Designing a minibinder for a Burkholderiales Hsp90 activator homologue

How can a small helical protein cover a patch of aromatic rings and methionines while satisfying the acidic side chains and backbone groups around it? Nonpolar surface benefits from burial, but polar groups cut off from water need new partners. This is the problem posed by a site on the Activator of Hsp90 ATPase homologue 1/2-like C-terminal domain-containing protein from Burkholderiales.

The target sequence: MKDLSFDIDIAAPVARVWDCMLDPIAYRDWTRAFCEGSYYEGSWAEGSRMRFRDPDGNGMDAIVEQNRLHERLSLRLVDDLSQGRPNPDSPLTRSPAHEIYEFSATAGGGTRLAVHLKGWDDGFADMMAGLWPSALQRLKALAESIH

The starting binder, 94 residues long: SNYGALRLPYAVFLAGQIIRAMRRKGIKPRYRRHFEGAPESIRRVMEKVIEAARTGDESKLEEIKRMAKEIKKDPRLFERLLRILKEVLREARA

Computed backbone of the complex, before any changes:
């Protein structure tokens, strides 16, 4: 089991970075680094169950364990689906993983975003370490763009 | 991240790592003990992985992906495939 952390400096206010990260359209764009067509359904309200899906019916659910607006978002990853079907033997059934986002303002009006991944086996963590930097660069580009 | 959407890519990632490890350290007959009792579909994937390692042909990863995707229709069977891939990789690196 291996924990990973990534961080990135983004030249946009925390509120903007937060909104870009969670916006359904922007979410699909910046998470393209992991898989095409990834999306979510549900509420980010603390205690809510989120459903993350792809076009083939694969997915996972998460419980929003903490939502401190513009400061911290903590997801406990639970249950996954394979092509629309429950996965009772999922590692998440026995040992939930966590995805944690921490935001802080930097001098000059920017944001430091830190992402912490906990509870993944070493092999999955190794694969994720190859993907997360691209995802975060996409989020940075979205948050820094002006429309 | 969408963990569920990454399970098939993970199987392919593990297969690739196995291929590279076996190319470096050789293919040992005892690696088959990890899957000799597995269902036919899993055994066929693992034999394809070993074949790819023997020939050095990583283009076989596309066929491995297709075979793993078929297994994924049964989530319990797919989790068994992932466990076997991890076990074989661990031994191939030892």
């Amino acid at each position: 089991m291996k924990d990973l952390s990534f961080d990135i400096d983004i030249a946009a206010p925390v509120a903007r970075v937060w909104d870009c990260m969670l916006d359904p359209i922007a979410y699909r764009d910046w998470t393209r680094a992991f898989c095409e067509g990834s999306y979510y359904e549900g509420s980010w309200a603390e205690g809510s169950r989120m459903r993350f899906r792809d076009p083939d019916g694969n997915g996972m659910d998460a419980i929003v364990e903490q939502n401190r607006l513009h400061e911290r978002l903590s997801l406990r990853l639970v249950d996954d689906l394979s092509q629309g079907r429950p996965n009772p033997d999922s590692p998440l059934t026995r040992s939930p993983a966590h995805e944690i986002y921490e935001f802080s303002a930097t001098a000059g009006g920017g944001t430091r975003l830190a992402v912490h991944l906990k509870g993944w086996d070493d092999g999955f963590a190794d694969m994720m370490a190859g993907l997360w930097p691209s995802a975060l660069q996409r989020l940075k580009a979205l948050a820094e763009s002006i429309h | 991240s969408n963990y569920g959407a990454l399970r098939l890519p993970y199987a392919v990632f593990l297969a690739g790592q196995i291929i590279r490890a076996m190319r470096r350290k050789g293919i040992k007959p005892r690696y088959r003990r990890h899957f000799e009792g597995a269902p036919e579909s899993i055994r066929r994937v693992m034999e394809k992985v070993i074949e790819a390692a023997r020939t050095g042909d990583e283009s076989k990863l596309e066929e491995i992906k297709r075979m793993a995707k078929e297994i994924k229709k049964d989530p319990r069977l797919f989790e068994r495939l992932l466990r076997i891939l991890k076990e074989v990789l661990r031994e191939a690196r030892a």

All structures and binding effects here are computed predictions, not laboratory measurements. Each trial mutates the incumbent, the best design so far, and its mutations carry forward only if it does better.

Y3M, R76A and K86R: keep or toss? Toss; predicted binding worsens. In the binder's first helix, methionine 3 retains target W120 and F124 but trades M60, D80 and L92 for L117, M128 and W132. In helix 5, position 76 loses target P88, and position 86 loses its salt bridge to target D121. Any of these changes could be responsible.

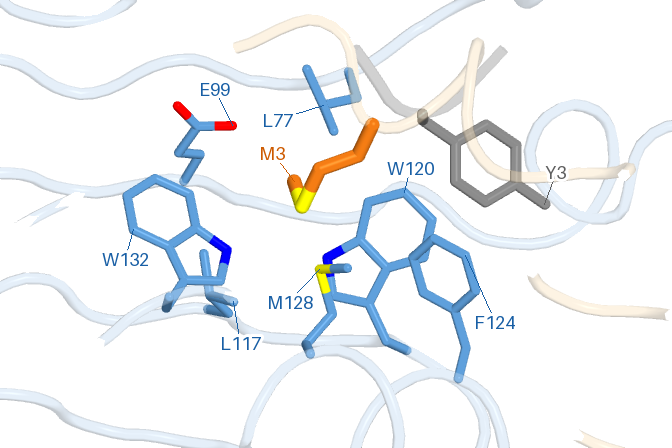
Y3M, with the old side chain gray, the new one orange and target residues, including W120, F124 and W132, blue. In every panel, a dashed line is a polar contact in that particular model; the text follows the consensus of the predictions, so the two can differ.

Would L6Y tighten or loosen the grip on the target? Loosen it greatly, the prediction says. The binder's L6, in helix 1, nestles against target F34, F124 and M128. With tyrosine, no reliable bound arrangement emerges, suggesting that this nonpolar space cannot take a larger ring with a polar tip.

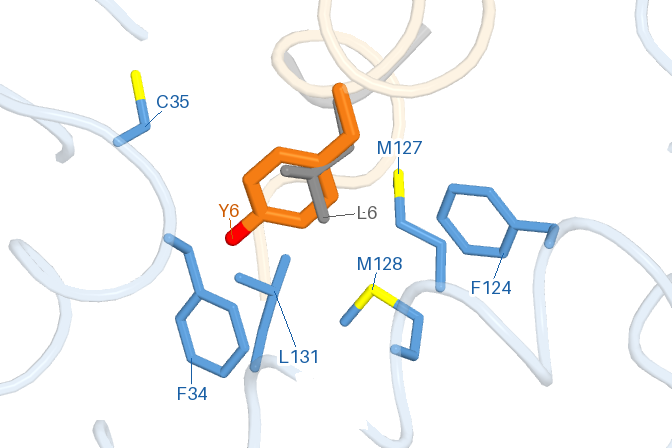
L6Y among target F34, F124, M127 and M128.

Is N2Q expected to enhance or reduce affinity? It is expected to reduce it. In the binder's opening loop, N2 rests on target F52 and G59 and hydrogen-bonds to the R53 backbone. Glutamine instead bonds to target Y27 and lies against F34 and S38, while binder S1 loses its backbone bond to target E99. The extra carbon seems to carry the amide away from a better setting.

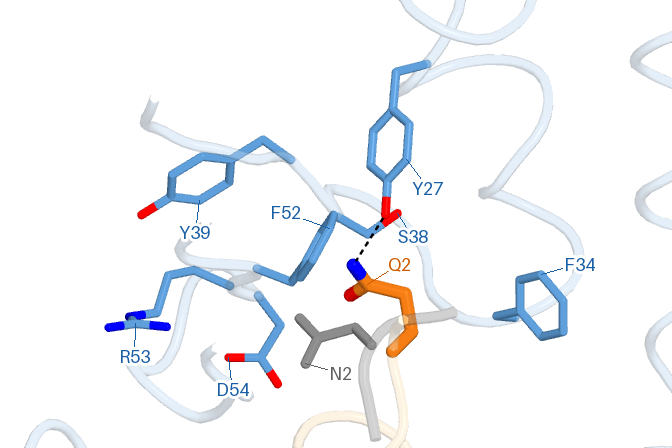
N2Q near target Y27, F34, F52 and R53.

Is the variant with S1F, K69A and K86R an improvement over the incumbent? No, its predicted binding is on par, so the incumbent stays. Phenylalanine at the binder's tip adds packing on target T31 and S38 but gives up serine's side-chain bond to target E99. Binder K69, in helix 4, has little contact to lose, and position 86 exchanges its salt bridge with target D121 for a bond to the P91 backbone. Gains and losses may cancel.

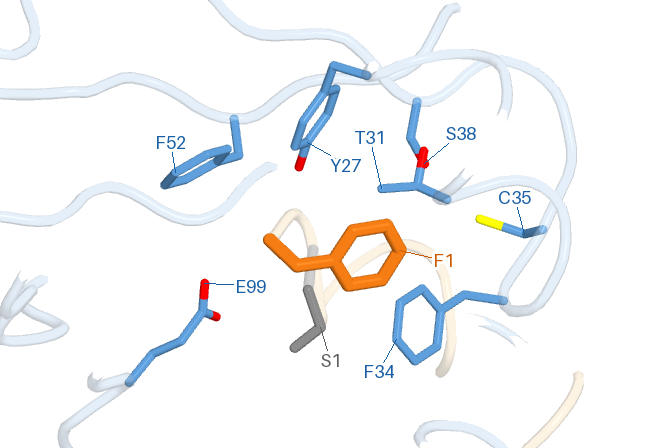
S1F beside target T31, F34, S38 and E99.

After N2S, Y3E and K86R, how well does this binder bind? Less well than before, by the prediction. The binder shifts, and serine 2 moves to target Y27, T31 and F34. Glutamate 3 bonds to target W132 but brings a negative charge among nonpolar side chains and close to target E99, a plausible penalty. Arginine 86 preserves the salt bridge to target D121.

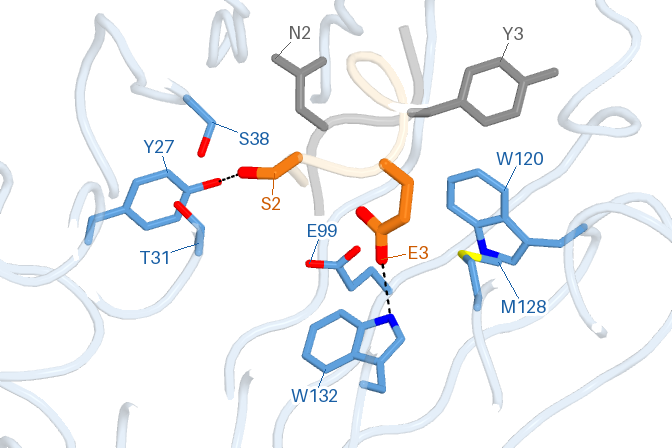
Y3E and N2S with target Y27, E99, W120 and W132.

Do A5E, P9Q and K69Y improve or worsen binding? They worsen it in the model. In helix 1, glutamate 5 keeps alanine's neighbours, target C35 and D54, and so sets one acid beside another, probably at a cost. Glutamine 9 bonds to the target's F34 backbone, while tyrosine 69 only grazes the surface. The binder also shifts, and its L6 loses target M128.

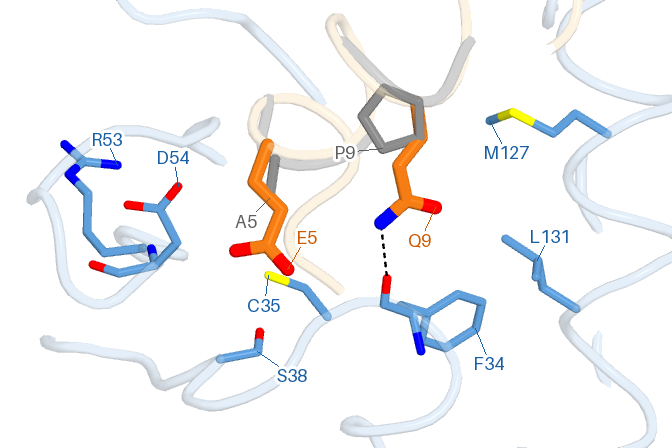
A5E and P9Q near target F34, C35, D54 and M127.

N2F, A5R and E79H: keep or toss? Toss; computed binding worsens sharply, and the binder cannot be placed with confidence. Phenylalanine lacks the hydrogen-bonding amide of binder N2, arginine adds bulk where alanine meets target C35 and D54, and histidine replaces a helix 5 glutamate bonded to target N87. Crowding is possible, but no mutation can be singled out.

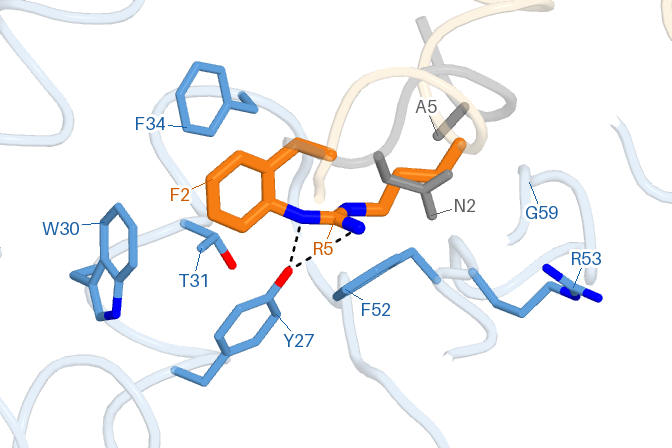
N2F and A5R with target Y27, F34, F52 and R53.

Would N2W, R7F and E79L tighten or loosen the grip? Loosen it a great deal, as modelled. Binder R7, in helix 1, only brushes target D80 and P91 beforehand, whereas binder N2 and E79 both make hydrogen bonds. The variant yields no trustworthy complex, so it is only an inference that tryptophan is too large for asparagine's place.

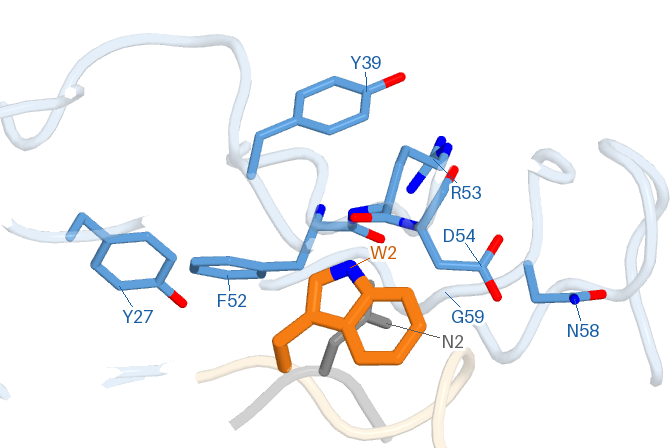
N2W beside target F52, R53, N58 and G59.

Are S1M, N2S and R76K expected to enhance or reduce affinity? They are expected to reduce it. Serine 2 still bonds to the target's R53 backbone, but methionine 1, though lying against target T31 and F34, loses the hydrogen bonds to target E99. Lysine 76 lets go of target P88. A less firmly anchored tip may be part of the explanation.

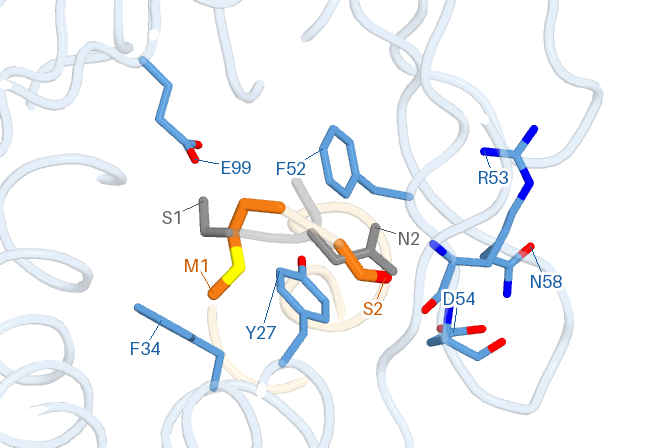
N2S and S1M among target F34, F52, R53 and E99.

Is the S1Y variant an improvement over the incumbent? Yes, a large predicted improvement, and it becomes the incumbent. Tyrosine keeps serine's contact with target F34 and its backbone bond to E99, adds packing on T31 and S38, and hydrogen-bonds to S38. This apparently outweighs packing lost by binder A5 and L6. The earlier phenylalanine covers the same residues without the S38 bond, hinting that the hydroxyl matters, although its companion mutations blur the comparison.

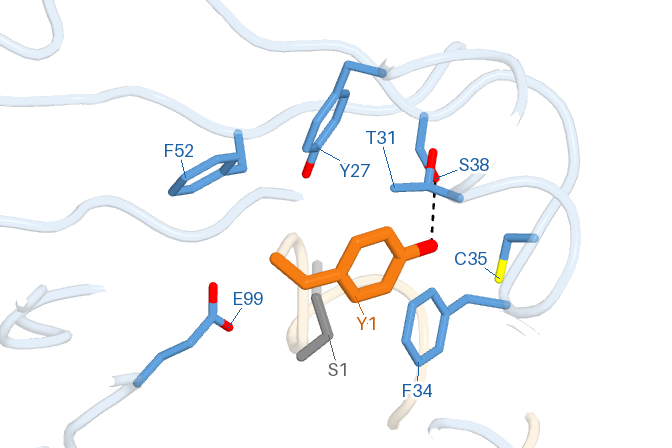
S1Y beside target T31, F34, S38 and E99.

After A5G, how well does this binder bind? Less well than the incumbent, the model suggests. Alanine and glycine alike only skim target C35, D54 and N58, so direct contacts do not explain the result. Glycine may make the start of helix 1 less stable, and binder N2 does rearrange, trading bonds to the target's N58 and M60 backbone for one to D54.

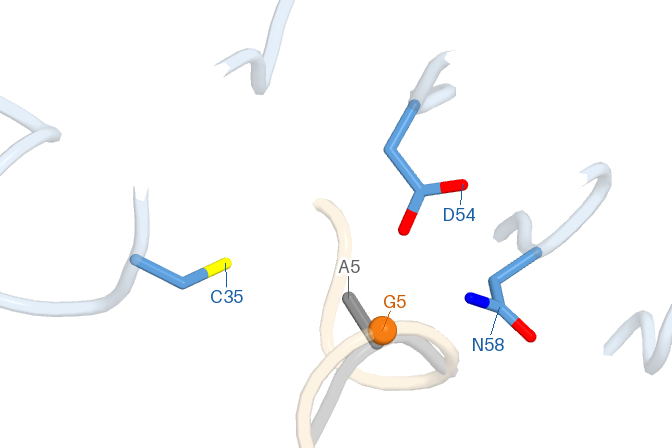
A5G near target C35, D54 and N58.

Do Y3L, G4Q and K86Y improve or worsen binding? They worsen it severely in the prediction, leaving no dependable binding position. In the incumbent, binder Y3 sits among target L77, W120, F124 and M128 and hydrogen-bonds to E99, which leucine's side chain cannot do. Glutamine 4 adds bulk near target G59 and M60, and tyrosine 86 cannot form the salt bridge to target D121. All three may contribute.

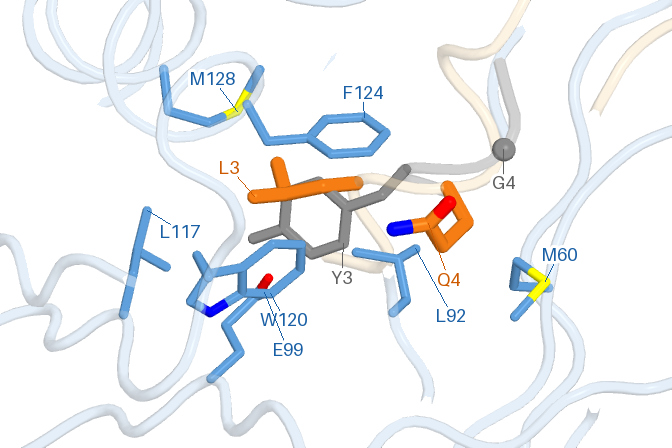
Y3L and G4Q with target M60, E99, W120 and F124.

G4A, K73E and P75K: keep or toss? Toss; modelled binding worsens. Alanine 4 makes only glancing contact, as glycine does. Glutamate 73, in helix 4, loses a faint touch on target Q83 and R85, and lysine 75, in helix 5, gives up proline's packing on target S82, R85 and N87. Losing that packing without a replacement may be the cost.

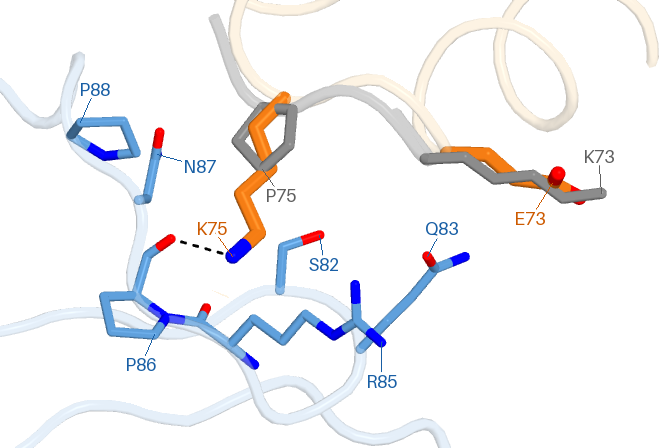
P75K and K73E beside target S82, Q83, R85 and N87.

Would K72P, P75E and E79R tighten or loosen the grip? Tighten it, by the prediction, and this variant becomes the incumbent. Proline 72 drops lysine's bonds to target N58 and S82, and glutamate 75 also sheds its old contacts. However, arginine 79 removes a negative charge near target D80, bonds to the D89 backbone and leans on P91, while binder R7 gains a salt bridge to D80. Better charge matching plausibly repays the losses, though the credit belongs to the set.

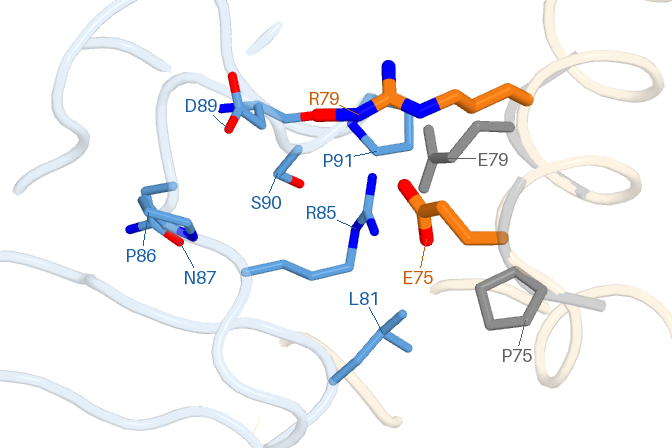
E79R and P75E near target N87, D89 and P91.

Is P9F expected to enhance or reduce affinity? It is expected to reduce it greatly. Proline 9, in helix 1, hardly reaches target M127, while phenylalanine settles against target C35. Meanwhile binder N2 loses its bond to the target's R53 backbone, binder Y3 loses target L77, and binder R7 loses target P91. Adding the ring, or removing proline's constraint, may unsettle this whole segment.

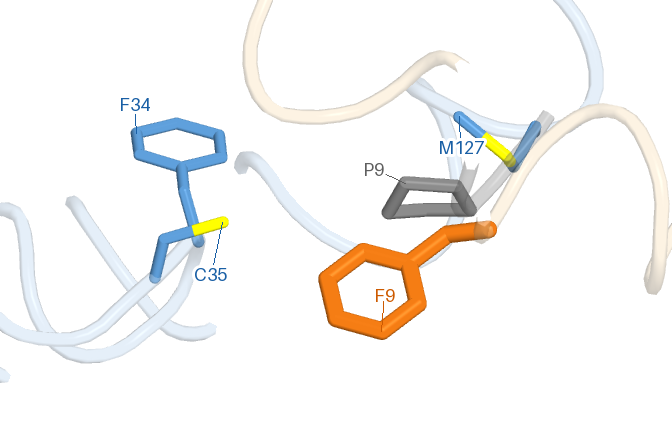
P9F with target F34, C35 and M127.

The best design overall carries S1Y, K72P, P75E and E79R. It is predicted to bind far better than the start, with a confidently modelled interface.

Its sequence: YNYGALRLPYAVFLAGQIIRAMRRKGIKPRYRRHFEGAPESIRRVMEKVIEAARTGDESKLEEIKRMAKEIPKDERLFRRLLRILKEVLREARA

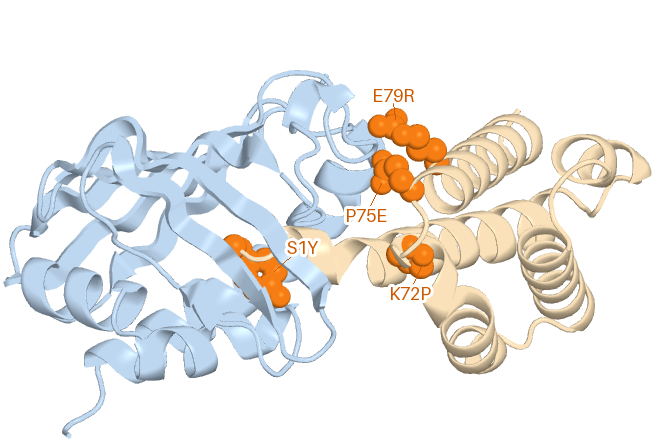
The final complex, with the target pale blue, the binder pale orange and side chains that differ from the start as orange spheres.

What does this target want from a binder? The predictions favor an interface built on the binder's opening loop and first helix. Position 1 does best with tyrosine, which covers target T31 and F34 and bonds to S38. Position 2 suits asparagine, bonded to the target's backbone at R53, G59 and M60. Position 3 suits a tyrosine that joins the nonpolar cluster and bonds to target E99, and position 6 a leucine against target F34 and F124. Binder Y10 and F13, never mutated, extend the aromatic cover over target M127.

Around that core, the predictions favor positive side chains, with binder R7 paired with target D80, binder K86 with target D121, and binder R79 beside target D89 and P91. They also favor keeping the binder's A5 and P9, despite their faint contacts. The clearest things to avoid in the binder are glutamine at 2, glycine at 5, tyrosine at 6 and phenylalanine at 9. Large rings at 2 and acids at 3 or 5 also look unfavorable, though that evidence comes only from combined mutations.